Student: The target is the AGAP007650-PA-like protein from Myzorhynchus.

Target sequence: MVLDTSREWNMATGFHTVGVGSSARKMLLTALEEKRLVVGLSSAIRSLATEPNRFSFCFLAPLENDESGGHLQEVLLEAFCFEHDIYIIRVDSADKLSRLVQSPVVASCALIRKLPAKMVRRMNSAYRRSESILVEHCELCWEEPHKPVVKLPEK

Starting binder: NKKKSKERRRELIQKFFKIYYKIEKIDDEEVFEEMASPLEKAVDDFEKGDVNEEELDELDKYL

Here is the predicted structure of the unmutated complex.
């Protein structure tokens, strides 16, 4: 029996594992349009250090190079997010992430600023469904030391 | 209890950030890596729940 409340939960089919990449795309594009993105590892760390309670999601792609500062930044970011209940979503490609957020340089990180609760309730159902899928993804893997990697759409 | 443990862990993360900000300005790659190595190890151990007093004492040199 399928519940008539919302397609966002689609619990009878198990769609939560399907569409995580497109849900990530939707959240990133919406945040970009609303100017709620912080792009880049250094920028993300700086923003978290000054206003840690303002963020809900951190998208993290593989580092292109193993530069000494990049690995340290990534580890610090992960520890911070874990301790502050910020969801980390690992994605498969910095190039794809950079294209989605329209970054002129390769970016391994995109940090999503929270919407006020009032505004979340006013978002359209497609956005709310995407957010619910991402939340469930993060909750299912919260304790896992090796987070599953989300495959982003090319564009 | 869990609340005190969570507060202590957050305090340590802020210490790690402060140290990172001091070393990120270093232009010499070899000097940067030498100073960053104990920070990276402490953060790795912190994620495993294993940061010990010796690691914390070493980091205090940068504050």

All structures and binding effects here are computer predictions, not measurements.

What does the first step, R10Y+F32M+L39F on the binder, do?

Tutor: It scores below the starting design, which remains the template. The mutations put an aromatic ring at position 10 in helix 1 and exchange hydrophobic side chains in helix 2. Neither design is placed reliably on the target, so contacts cannot explain the difference.

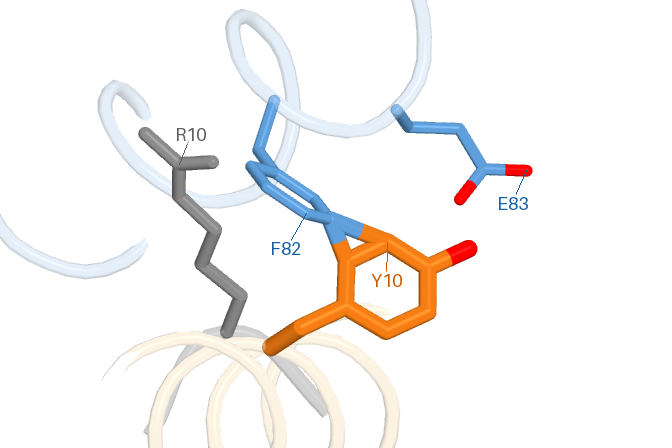
R10Y near target F82 and E83, with the old binder laid onto the new pose, the old side chain in gray, the new in orange and target residues in blue. Dashes in these pictures mark polar contacts in a single prediction; the text counts only contacts that most of the models share.

Student: What about R10H+I13H+F32H?

Tutor: Computed binding goes down. Histidines replace a positive charge and two hydrophobic side chains across helices 1 and 2. The binding position is still unresolved, leaving the cause unclear.

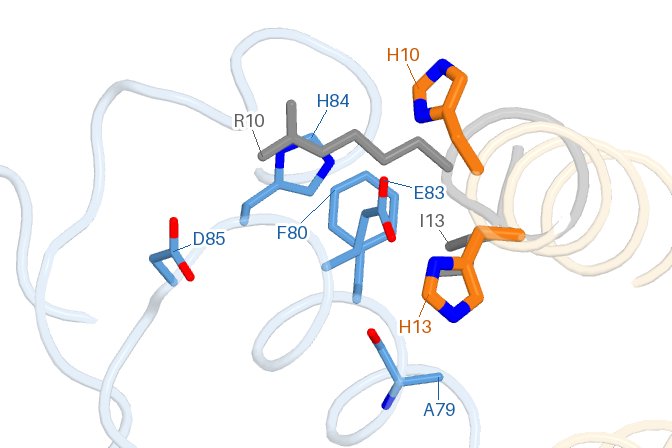
I13H and R10H with target A79, F80, E83, H84 and D85.

Student: And I13W+Y20E+E29S?

Tutor: This underperforms in silico. Helix 1 gains bulk at 13 and trades a ring for an acid at 20, while helix 2 loses a charge. There are no dependable contacts to interpret.

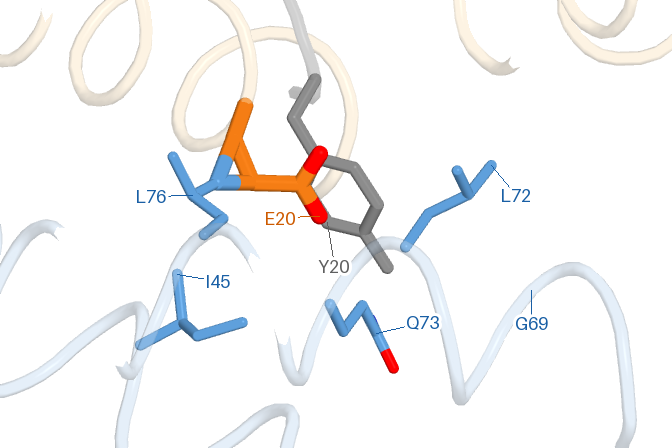
Y20E with target I45, L72, Q73 and L76.

Student: How does K6E+F46K fare?

Tutor: It is predicted to be harmful. It reverses a charge in helix 1 and swaps a helix 2 ring for lysine, but with the docking still uncertain, I cannot say which matters.

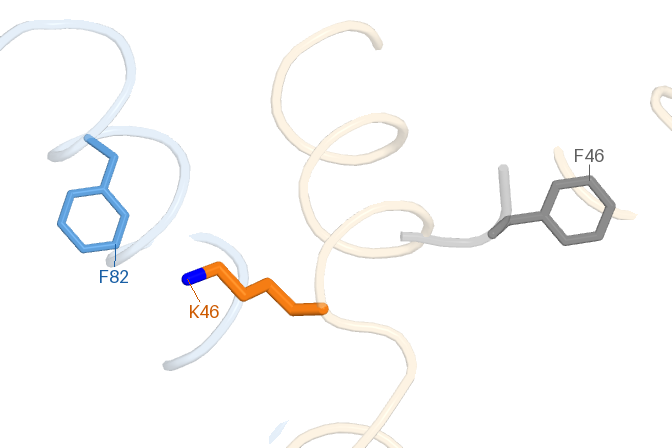
F46K near target F82, with the old binder laid onto the new pose.

Student: Next is R10K+E40L.

Tutor: This scores above the starting design and becomes the template. The binder now takes a well-defined position. Its K10 lies against target E83 and H84, while its L40, in helix 2, meets target H71, L72 and V75. Leucine plausibly suits that largely hydrophobic patch better than glutamate, which is costly to bury. Still, the mutations arrive together, so neither gets sole credit.

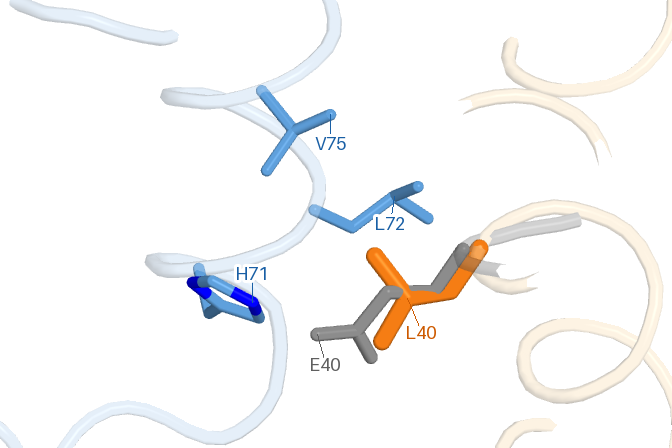
E40L with target H71, L72 and V75.

Student: What happens with F16L+L39F?

Tutor: Computed binding falls sharply, and the defined pose is lost. In the template, binder F16 grazes target L76 and binder L39 rests against target L72. Both replacements are hydrophobic, so the trouble may be shape, either at the interface or between the binder's own helices.

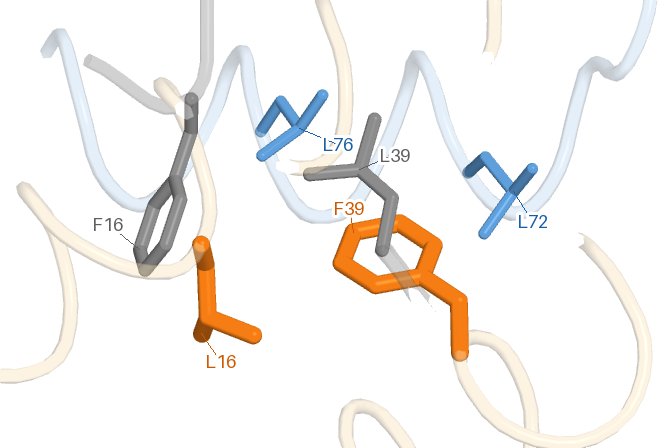
L39F and F16L with target L72 and L76.

Student: And R9V+F17S?

Tutor: That scores far below the template, with no reliable placement. Binder R9 forms a salt bridge with target E83, and binder F17 fills a hydrophobic site made of target I45, L48, A49, L76 and F80. Valine cannot pair with an acid, and small, polar serine would leave that site mostly empty.

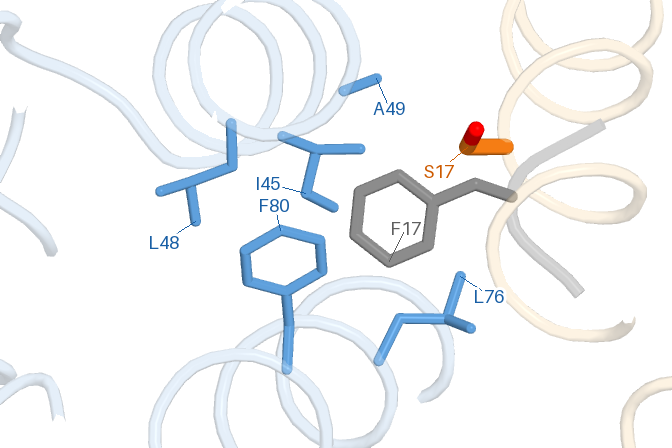
F17S with target I45, L48, A49, L76 and F80, with the variant laid onto the earlier design's pose.

Student: What of I13A+Q14H+V43T?

Tutor: It is expected to be a much weaker binder, and its position becomes uncertain. In the template, I13 covers target A79 and F80, Q14 brushes target A49 and F80, and V43 touches target V75. Alanine and threonine both offer less nonpolar surface, a possible cost, but the three effects cannot be separated.

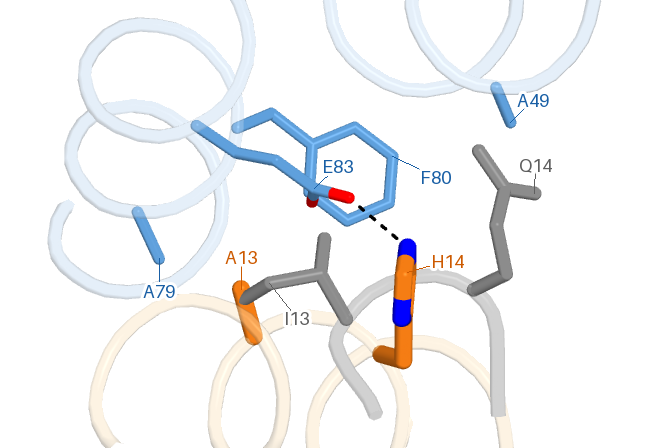
I13A and Q14H with target A49, A79, F80 and E83.

Student: How about K10H+E47F?

Tutor: The pair is predicted to be harmful, and no clear pose survives. Histidine is shorter than K10 and mostly uncharged, perhaps a poorer neighbor for target E83. Binder E47 sits against target A79, where a rigid ring may be awkward to accommodate.

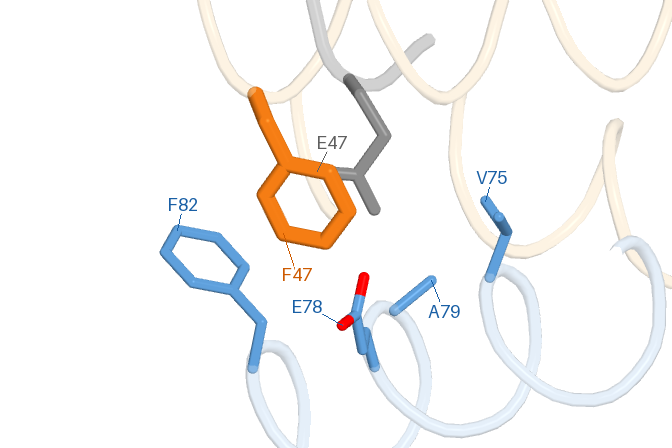
E47F with target V75, E78, A79 and F82.

Student: What does E24V+L40M do?

Tutor: Computed binding drops, and the docking is no longer dependable. Valine cannot keep the salt bridge from binder E24, in helix 1, to target R46. Methionine keeps position 40 hydrophobic, though its flexible chain may fit target L72 and V75 less snugly than leucine.

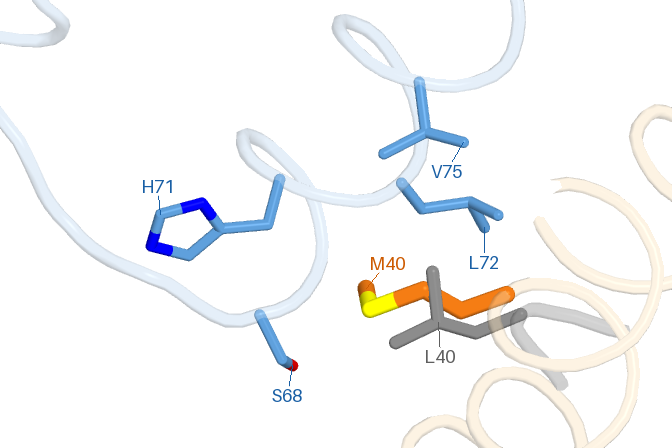
L40M with target H71, L72 and V75.

Student: Then I13A+L40F+F46Y?

Tutor: This also scores below the template, without a settled pose. It shortens the side chain covering target A79 and F80, enlarges the one against L72 and V75, and adds a hydroxyl to binder F46, which lies on target A79 and E83. Any of these could disturb the fit.

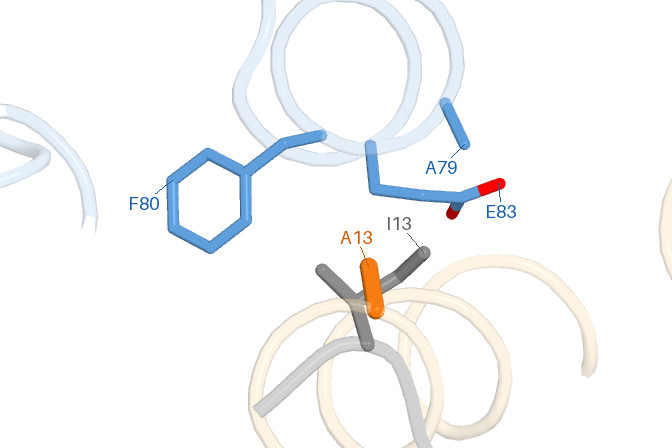
I13A with target A79, F80 and E83.

Student: And F17T+F46E?

Tutor: It underperforms badly in silico and loses its defined position. Threonine is probably too small and polar for the hydrophobic site F17 occupies. Glutamate at 46 would also put a negative charge beside target E83, where the template has an uncharged ring.

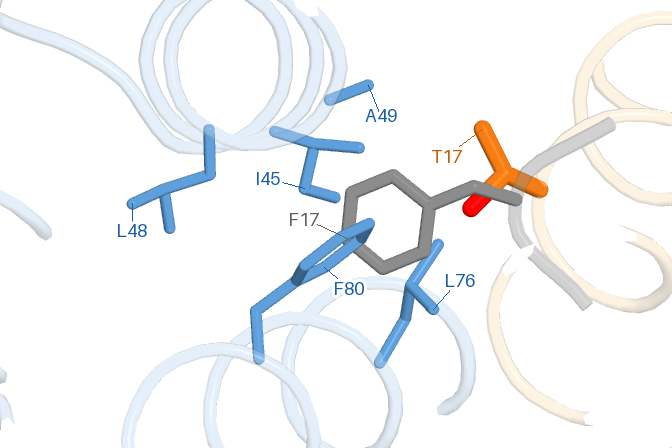
F17T with target I45, L48, A49, L76 and F80.

Student: What comes of R9D+K10W?

Tutor: We expect a weaker binder, with no trustworthy pose. Both original residues carry positive charge next to target E83. Aspartate would turn the salt bridge at 9 into a repulsion, and tryptophan puts neutral bulk where K10 meets target E83 and H84.

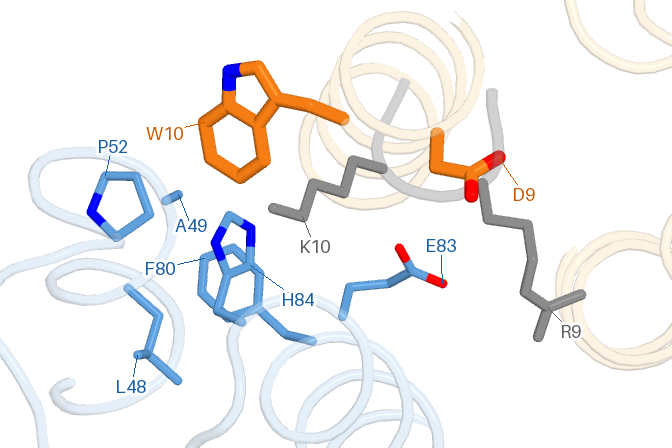
K10W and R9D with target F80, E83 and H84.

Student: How does L39Y+L40R compare?

Tutor: It scores far below the template, and its placement is unresolved. Both binder leucines touch target L72, and L40 also reaches H71 and V75. A large polar ring and a charged arginine probably match this greasy surface poorly.

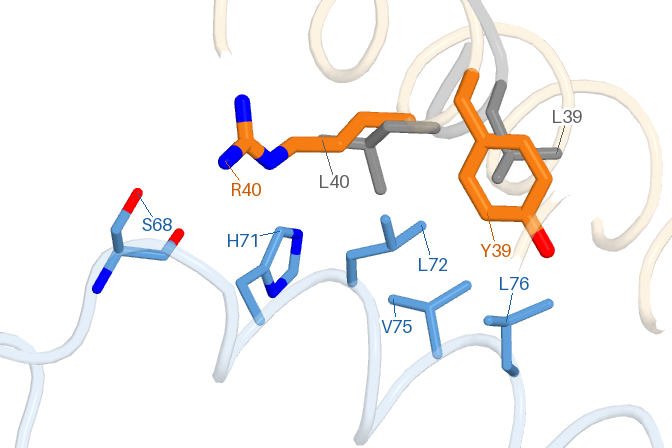
L40R and L39Y with target H71, L72 and V75, with the variant laid onto the earlier design's pose.

Student: What about Y21L+E47K?

Tutor: Computed binding goes up greatly, and this becomes the template. Binder Y21 lay against target R46 and A49 and hydrogen bonded to the R46 backbone, whereas L21 keeps only the side-by-side contact with R46. Position 47 goes from resting on target A79 to skimming V75 and E78. Elsewhere, binder I13 reaches target E83 and F16 settles against L76.

The mutated residues' own contacts hardly explain so large a gain. Replacing an acid with lysine near target E78 may ease repulsion, and helix 1 may seat better, but both are inferences.

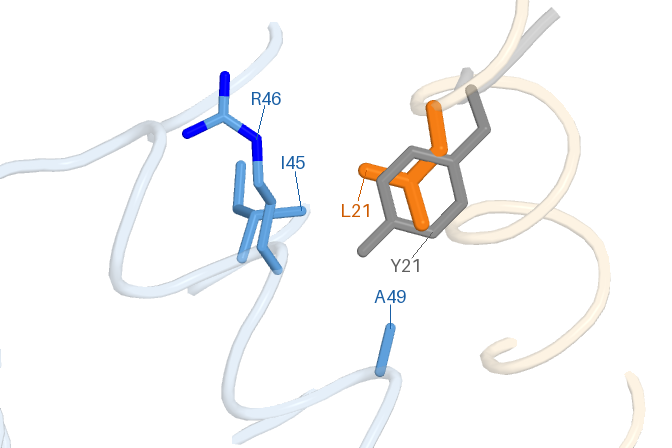
Y21L with target I45, R46 and A49.

Student: And R9F+E24V?

Tutor: This is predicted to be very harmful, although the pose stays defined. Binder F9 lies against target A79, F82 and E83 but cannot form the salt bridge, and V24 has no lasting contact in place of the bridge to R46. Binder F16 gains target L72 and V75, and I23 gains L72. Meanwhile binder K6 loses its salt bridge to target D85, K10 leaves H84 and F17 leaves L48. The added hydrophobic contact apparently cannot make up for the lost charge pairs and altered seating.

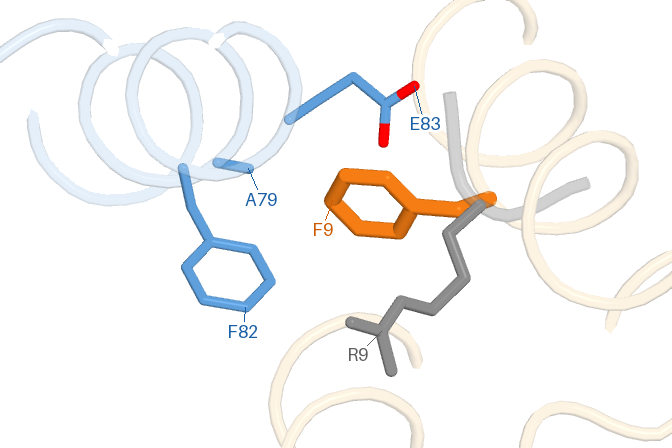
R9F with target A79, F82 and E83.

Student: What does A42L+V43T+Y62E give?

Tutor: It outperforms the template in silico and replaces it. Binder T43 keeps valine's contact with target V75 and adds L76. Position 42 in helix 2 and position 62 in helix 3 make no persistent target contact before or after, so any effect is probably indirect. Binder Q14 now nestles against target P52 and F80 and hydrogen bonds to H84. V43T also appeared in a variant that scored far lower, so its effect depends on its companions or is outweighed by them.

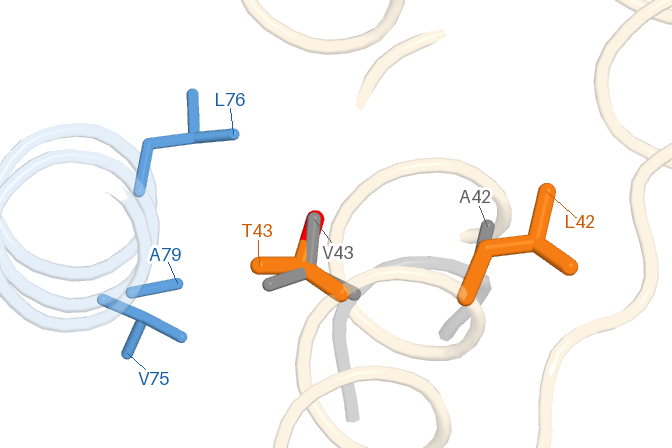
V43T and A42L with target V75, L76 and A79.

Student: Next is F17Q+A36E.

Tutor: Computed binding plunges, and the binder has no reliable position. Glutamine brings a polar amide to the hydrophobic site around target L48, L76 and F80. Binder A36, in helix 2, only just reaches target L72, and glutamate would push a charge toward that leucine.

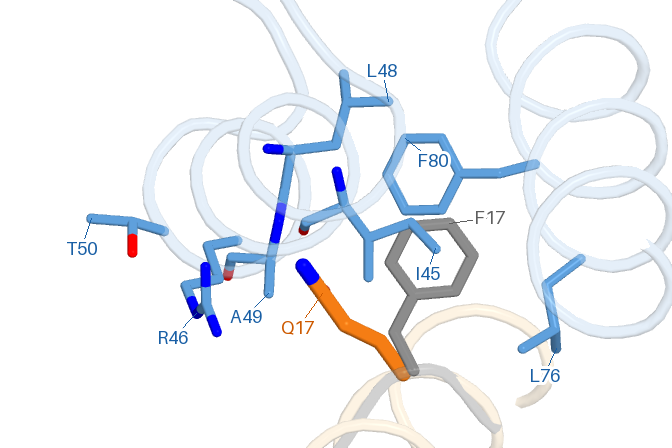
F17Q with target I45, L48, A49, L76 and F80, with the variant laid onto the earlier design's pose.

Student: And F17W+Y20W?

Tutor: That is expected to be a far weaker binder, again without a clear pose. Tryptophan is aromatic but may be too large for the F17 site. Binder Y20 lies against target I45, L72, Q73 and L76 and hydrogen bonds to Q73, an arrangement that a wider ring lacking the hydroxyl may not reproduce.

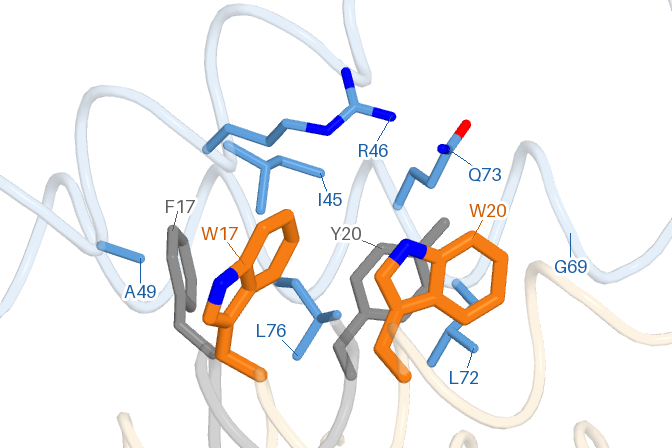
F17W and Y20W with target I45, A49, L72, Q73 and L76.

Student: Which design is best overall?

Tutor: The one carrying R10K+E40L, Y21L+E47K and A42L+V43T+Y62E. It scores far above the start, with a confidently predicted interface.

Final binder: NKKKSKERRKELIQKFFKIYLKIEKIDDEEVFEEMASPLLKLTDDFKKGDVNEEELDELDKEL

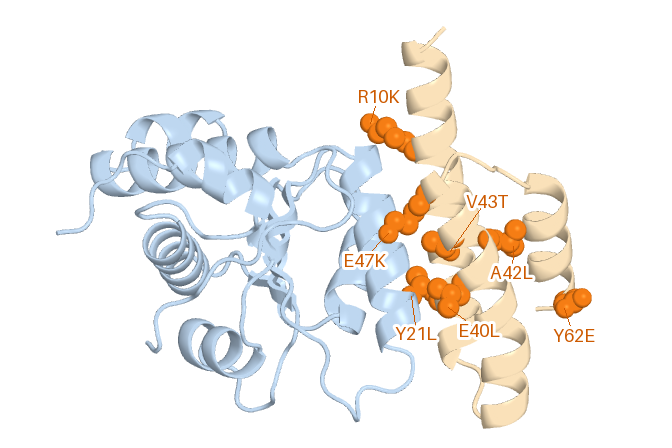
The whole final complex, with the target in pale blue, the binder in pale orange and side chains that differ from the start as orange spheres.

Student: What does this target want from a binder?

Tutor: The predictions favor two helices covering a hydrophobic, mostly helical surface, with matched charges around it. On binder helix 1, they favor phenylalanine at 17 among target I45, L48, A49, L76 and F80, flanked by hydrophobic I13 over A79 and F80, F16 on L76, and Y20 bonding to Q73. On helix 2, they favor leucines at 39 and 40 against target L72, compact T43 against V75 and L76, and F46 beside E83.

At the rim, binder R9 pairs with target E83, E24 with R46 and, in the final design, K47 with E78. Binder K10 lies along target E83 and H84, Q14 hydrogen bonds to H84, and K6 bonds to the E83 backbone.

Every step changes several residues, so single-position preferences remain inferences. With that limit, the predictions argue against smaller polar or bulkier residues at 17, larger rings at 20, aromatics at 39, charge at 40, alanine at 13, acids facing target E83, and trading the rim's salt bridges for hydrophobic side chains.